User: What surface of the mite allergen Gly d 2.02 does this antibody Fv cover?

Target: GKMKFKDCGKGEVTELDITDCSGDFCVIHRGKPLTLEAKFAANQDTTKATIKVLAKVAGTPIQVPGLETDGCKFVKCPIKKGDPIDFKYTTTVPAILPKVKAEVTAELVGDHGVLACGRFGRQVE

Starting design: VH: QVQLVQSGAEVKKPGASVKVSCKASGYTDGVVYFNWVRQAPRQGLEWMGMIIINFGHTRYAQKFKDRVTMTRDTSTSTVYMELSSLRSEDTAVYYCARTVLYSSDDPIREYWGQGTLVTVSS VL: DIVMTQTPLSLSVTPGQPASISCRSSESLEELDGDNELYWYLHKPGQPPQLLIYLASNRYSGVPDRFSGSGSGTDFTLKISRVEAEDVGVYYCMQGYDAPYTFGGGTKVEIK

Advisor: It covers a largely nonpolar patch, around target V57 to I62 and P98 to V100, and a charged area containing target K56, K101 and E103. The heavy chain takes most of the first and the light chain the second. Numbering runs sequentially along each chain. All structures are modelled, and every effect on binding comes from a computed interface score rather than an experiment.

User: What does heavy-chain N54→M do?

Advisor: This CDR-H2 asparagine rests against target P98. The edit is predicted to strengthen binding, and the variant becomes the current lead. Methionine meets the same proline, whose nonpolar ring may suit it better in this setting.

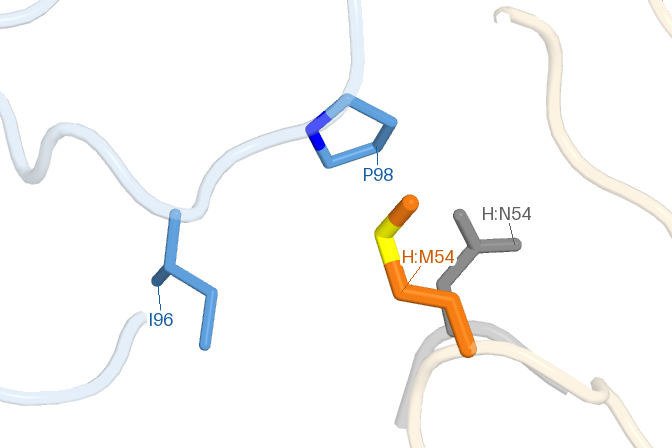
Heavy-chain N54→M near target I96 and P98, with the old side chain gray, the new one orange and target residues blue. Each close-up shows one of several predicted models, with close polar atoms joined by dashes; a bond that most other predictions lack is treated as absent in the text.

User: And heavy-chain R59→T with light-chain D98→T?

Advisor: The arginine lies against target T60, and the aspartate forms a salt bridge with target K56. Predicted binding is stronger, so both edits stay. The threonines only graze the target, but heavy-chain S103 gains contacts with target V100 and Q123, which may offset the lost bridge.

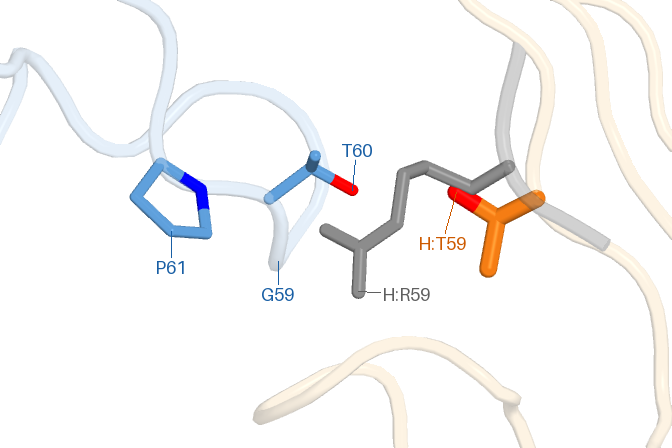
Heavy-chain R59→T beside target G59, T60 and P61.

User: What about heavy-chain V31→A, S103→T and D105→S?

Advisor: The CDR-H1 valine touches target V57, P98 and V100. In CDR-H3, the serine meets target V100 and Q123, while the aspartate has no steady partner. The set is expected to hurt and is dropped. Alanine keeps only target V100, threonine meets target K101 and Q123, and the new serine stays unengaged. Reduced nonpolar contact may be the cost.

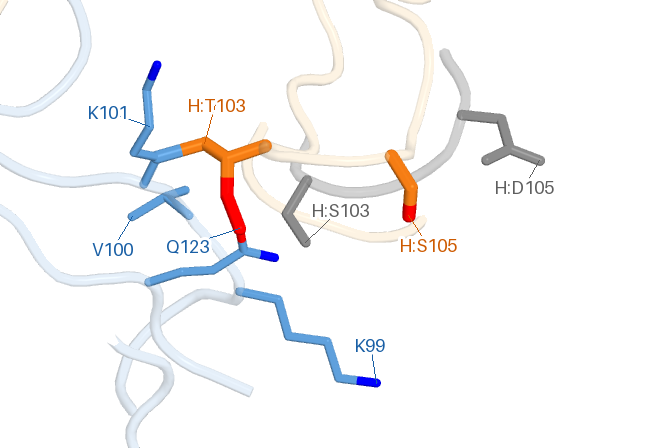
Heavy-chain S103→T and D105→S with target K99, V100, K101 and Q123.

User: How do heavy-chain Y102→P, S103→T and S104→D fare?

Advisor: The tyrosine brushes target K99, and of the serines only the first engages, at target V100 and Q123. This variant is slightly superior by the score and becomes the current lead. Proline and threonine make only glancing contact, and aspartate sits near the like-charged target E125, so the contacts don't explain the gain.

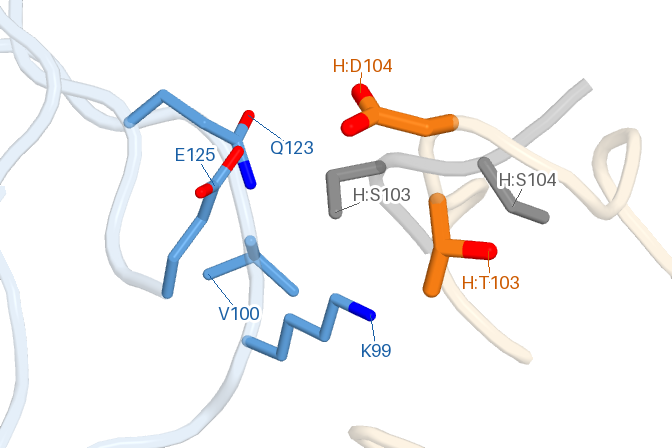
Heavy-chain S103→T and S104→D with target K99, V100, Q123 and E125.

User: What of heavy-chain M54→N and H57→V with light-chain T98→E?

Advisor: Methionine touches target P98, histidine meets target T60 and I62, and threonine skims target K56 and G59. Predicted binding is about the same, so the current lead stands. Contact thins at all three positions, perhaps balanced by a new salt bridge from heavy-chain D29 to target R30.

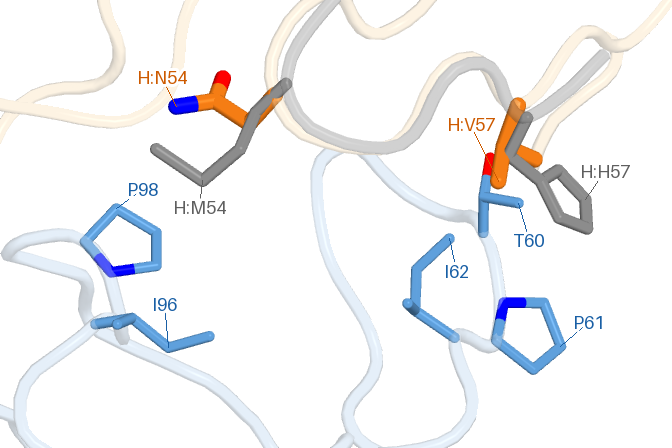
Heavy-chain H57→V and M54→N near target T60, I62 and P98.

User: And heavy-chain I52→S with F55→V?

Advisor: Both CDR-H2 residues press against target I62, and the isoleucine also reaches target V57. The pair is predicted to weaken binding greatly and is discarded. The variant has no reliable modelled pose. Shrinking both side chains probably removes a hydrophobic anchor.

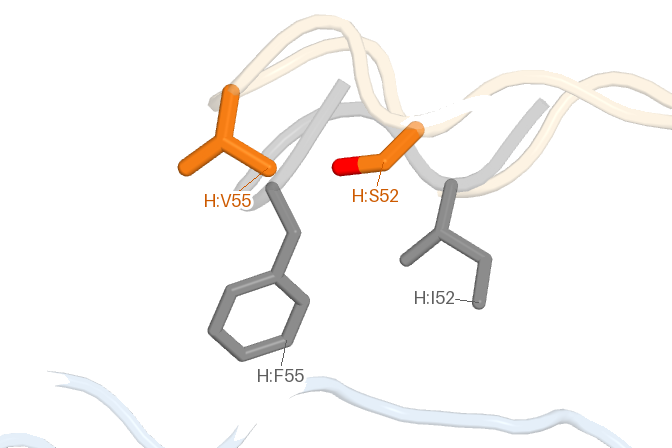
Heavy-chain I52→S and F55→V, with the old binder laid onto the new pose.

User: What happens with light-chain E31→W and Y97→E?

Advisor: The CDR-L1 glutamate pairs with target K56 near target E103, and the CDR-L3 tyrosine's backbone hydrogen-bonds to that lysine. Predicted binding is far weaker, so neither is kept. Tryptophan spreads over target F25 and K101 to E103, while the new glutamate bridges to target K56 but also lies near E103. Added bulk or a less suitably placed acid could be responsible.

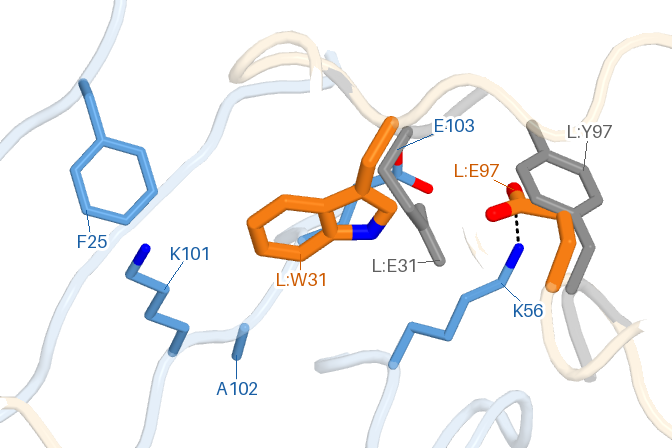
Light-chain E31→W and Y97→E among target F25, K56, K101 and E103.

User: How about heavy-chain H57→V and P102→Y with light-chain T98→E?

Advisor: Histidine contacts target T60 and I62, proline grazes target V100, and threonine skims target K56 and G59. The score hardly moves, and the edits are left out. Valine keeps target I62, and the other two remain peripheral. Heavy-chain I52 picks up target A58 and T60, possibly compensating.

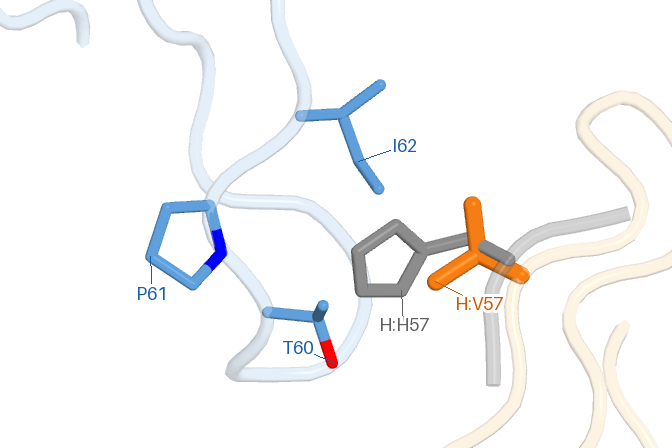
Heavy-chain H57→V beside target T60, P61 and I62.

User: And heavy-chain V31→A, M54→N and D105→S with light-chain T98→E?

Advisor: Valine and methionine share target P98, with valine also on V100. The aspartate is unengaged, and threonine brushes target K56 and G59. Together the edits are expected to help, and all enter the current lead. Alanine and asparagine preserve the packing, while serine and glutamate touch lightly. Heavy-chain A31 and D29 now form backbone hydrogen bonds with target K99, suggesting that CDR-H1 settles closer. Each edit appeared earlier without a gain, so context seems to matter.

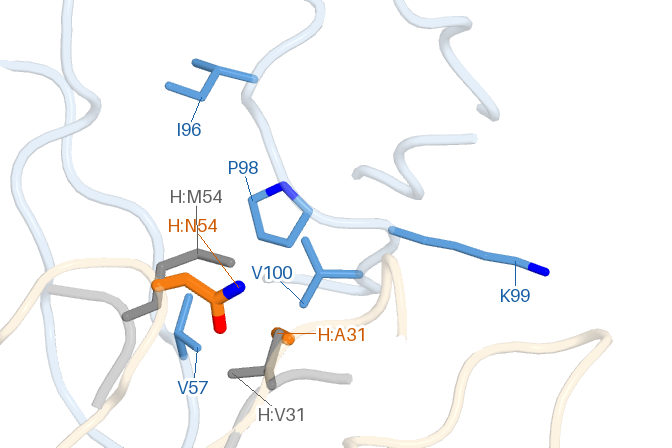
Heavy-chain V31→A and M54→N near target V57, P98, K99 and V100.

User: What does heavy-chain T59→R do alone?

Advisor: Threonine just reaches target T60. Predicted binding is essentially unchanged, and threonine stays. Arginine lies more fully against that residue, but the extra contact apparently adds little.

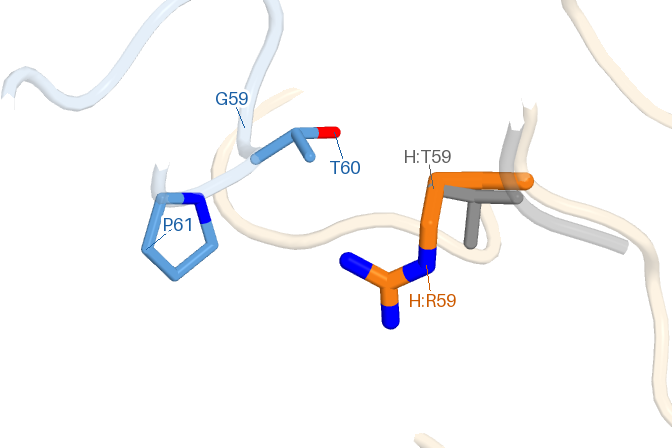
Heavy-chain T59→R beside target G59, T60 and P61.

User: And heavy-chain Y33→T?

Advisor: This CDR-H1 tyrosine sits against target A58. The edit is predicted to strengthen binding slightly and is carried forward. Threonine scarcely meets the alanine, but light-chain D35 regains a salt bridge with target K101. Removing the ring may let the interface adjust.

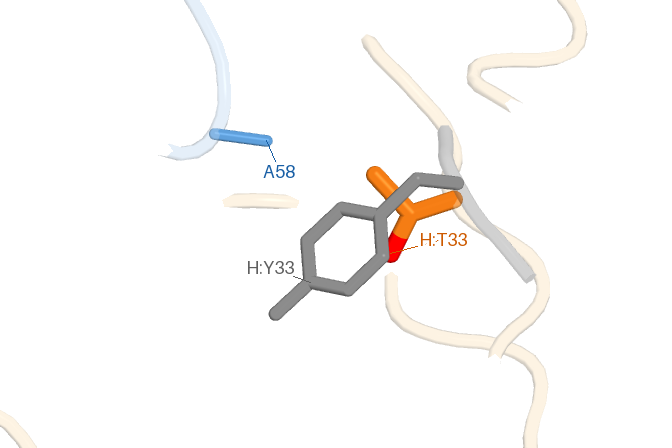
Heavy-chain Y33→T next to target A58.

User: What about heavy-chain P102→S?

Advisor: The proline only grazes target K101. Serine is inferior by the score, so proline remains. Serine brushes target K99, whose backbone bonds to heavy-chain D29 and A31 give way to one with heavy-chain T103. Proline may help by shaping the loop, though tyrosine was tolerated in an earlier combination.

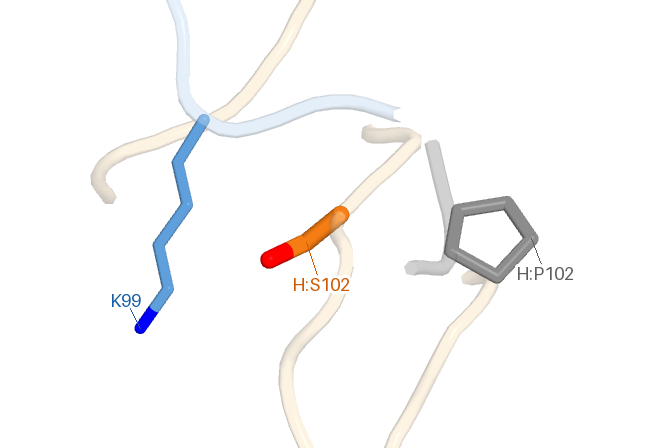
Heavy-chain P102→S next to target K99.

User: How do heavy-chain I52→L, H57→V and D104→S fare with light-chain E98→D?

Advisor: Isoleucine and histidine together cover target V57, A58, T60 and I62. The aspartate now pairs with target K101, and the glutamate skims target G59. The trial scores about level, leaving the current lead in place. Leucine and valine retain target I62, serine hydrogen-bonds to target Q123, and the new aspartate pairs with target K56, perhaps trading one salt bridge for another.

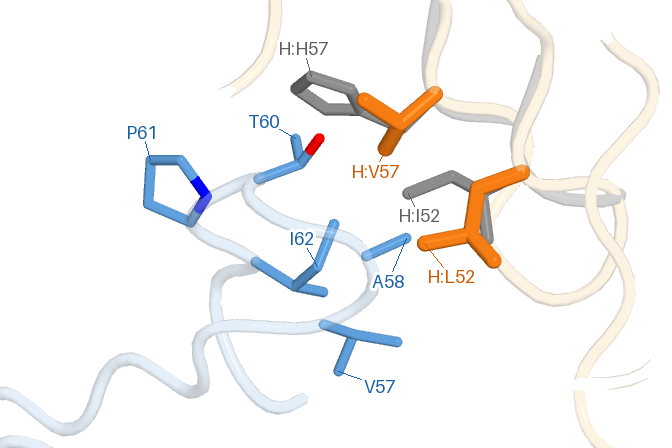
Heavy-chain I52→L and H57→V near target V57, A58, T60 and I62.

User: And heavy-chain G30→W with T59→L?

Advisor: Glycine lightly touches target P98 and K99, as threonine does target T60. The pair is expected to hurt badly and is dropped. Leucine remains marginal, and tryptophan lies against target P98 and K99, but heavy-chain D29 loses its bonds to target R30 and K99. The bulky ring probably displaces CDR-H1, although it is not tested alone.

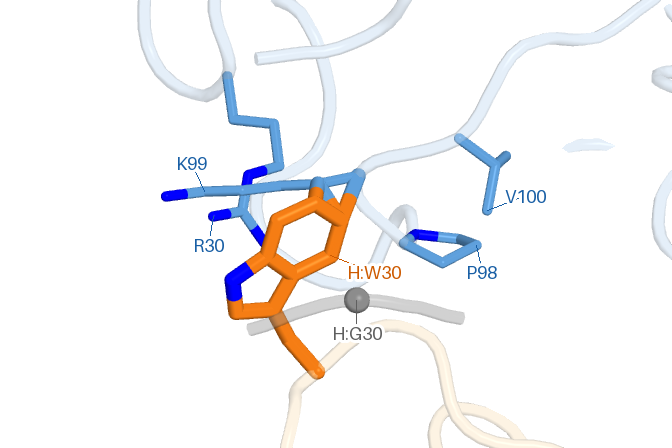
Heavy-chain G30→W among target R30, P98, K99 and V100.

User: What does heavy-chain H57→V do by itself?

Advisor: Histidine spans target T60 and I62. Predicted binding holds steady, and the edit is not adopted. Valine keeps target I62 while heavy-chain I52 takes up target T60, which may preserve the coverage.

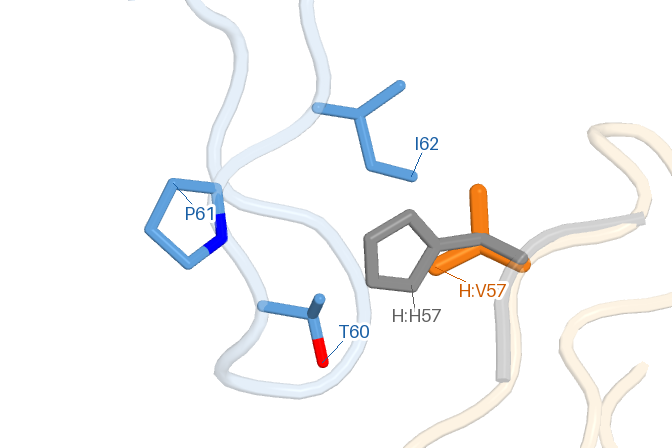
Heavy-chain H57→V with target T60, P61 and I62.

User: What of heavy-chain T103→N with light-chain L32→N and D33→E?

Advisor: Threonine contacts target K99, V100 and Q123, leucine covers target K6, E103, R119 and F120, and aspartate pairs with target K101. There is little change by the score, so the current lead stays. The heavy-chain asparagine loses target V100, and glutamate loses the salt bridge. Light-chain N32 hydrogen-bonds to target K6 and E103, possibly making up the difference.

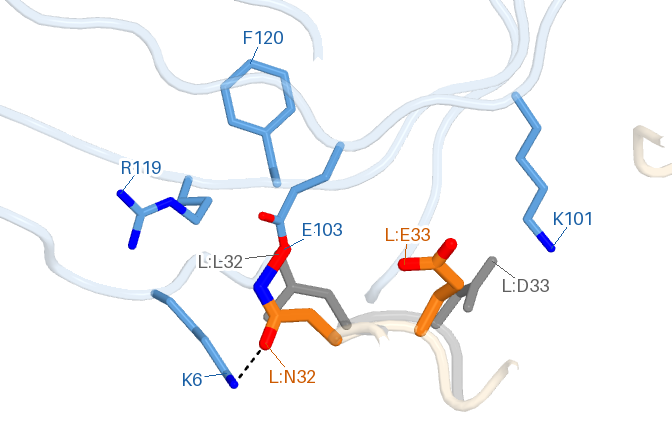
Light-chain L32→N and D33→E among target K6, K101, E103, R119 and F120.

User: And heavy-chain I52→L alone?

Advisor: Isoleucine touches target V57, A58 and I62. The swap is predicted to be neutral and is not kept. Leucine still meets target V57 and I62, so similar hydrophobic bulk seems sufficient.

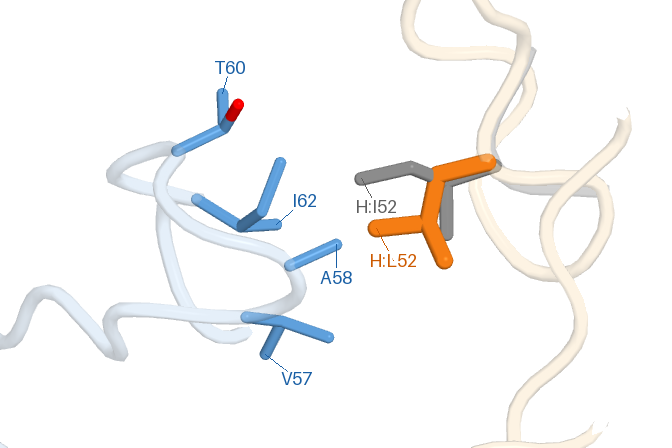
Heavy-chain I52→L near target V57, A58, T60 and I62.

User: How about heavy-chain H57→L?

Advisor: Histidine rests on target T60 and I62. Predicted binding is much the same, so histidine stays. Leucine covers both residues, suggesting that histidine's polar ring is dispensable.

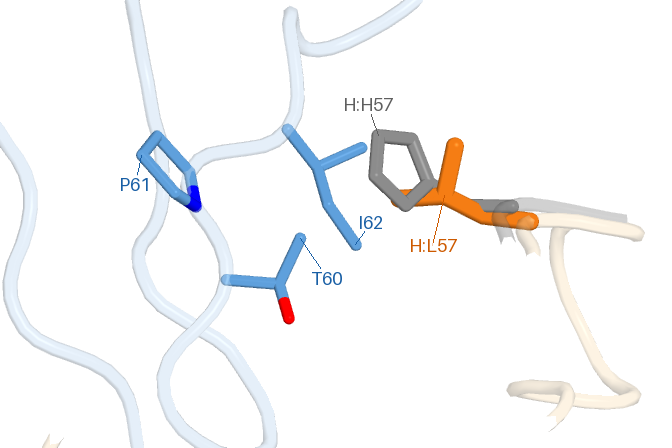
Heavy-chain H57→L beside target T60, P61 and I62.

User: Which design ranks highest, and what does this target want?

Advisor: The current lead ranks highest, with far stronger predicted binding than the start and a confidently modelled interface. It carries heavy-chain V31→A, Y33→T, R59→T, Y102→P, S103→T, S104→D and D105→S, plus light-chain D98→E.

Its sequence: VH: QVQLVQSGAEVKKPGASVKVSCKASGYTDGAVTFNWVRQAPRQGLEWMGMIIINFGHTTYAQKFKDRVTMTRDTSTSTVYMELSSLRSEDTAVYYCARTVLPTDSDPIREYWGQGTLVTVSS VL: DIVMTQTPLSLSVTPGQPASISCRSSESLEELDGDNELYWYLHKPGQPPQLLIYLASNRYSGVPDRFSGSGSGTDFTLKISRVEAEDVGVYYCMQGYEAPYTFGGGTKVEIK

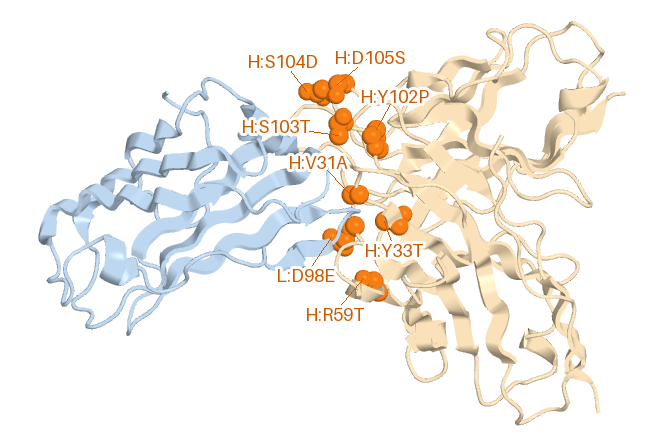
The whole complex, with the target pale blue, the binder pale orange and side chains that differ from the start as orange spheres.

The predictions favor substantial hydrophobic side chains at heavy-chain 52 and 55, against target V57, I62 and P98. They also favor small residues at heavy-chain 30 and 31, where CDR-H1 meets the backbone of target K99, along with proline over serine at heavy-chain 102 and, slightly, threonine over tyrosine at heavy-chain 33.

Acidic side chains complement the target's lysines: light-chain E31 meets K56, heavy-chain D106 meets K99, and light-chain D33 and D35 join heavy-chain D104 around K101, though some of these bridges appear exchangeable. Heavy-chain 57 and 59 tolerate varied side chains.

The combinations to avoid are shrinking heavy-chain 52 and 55 together and the pairs that put tryptophan at heavy-chain 30 or light-chain 31, where added contact comes with much weaker predicted binding.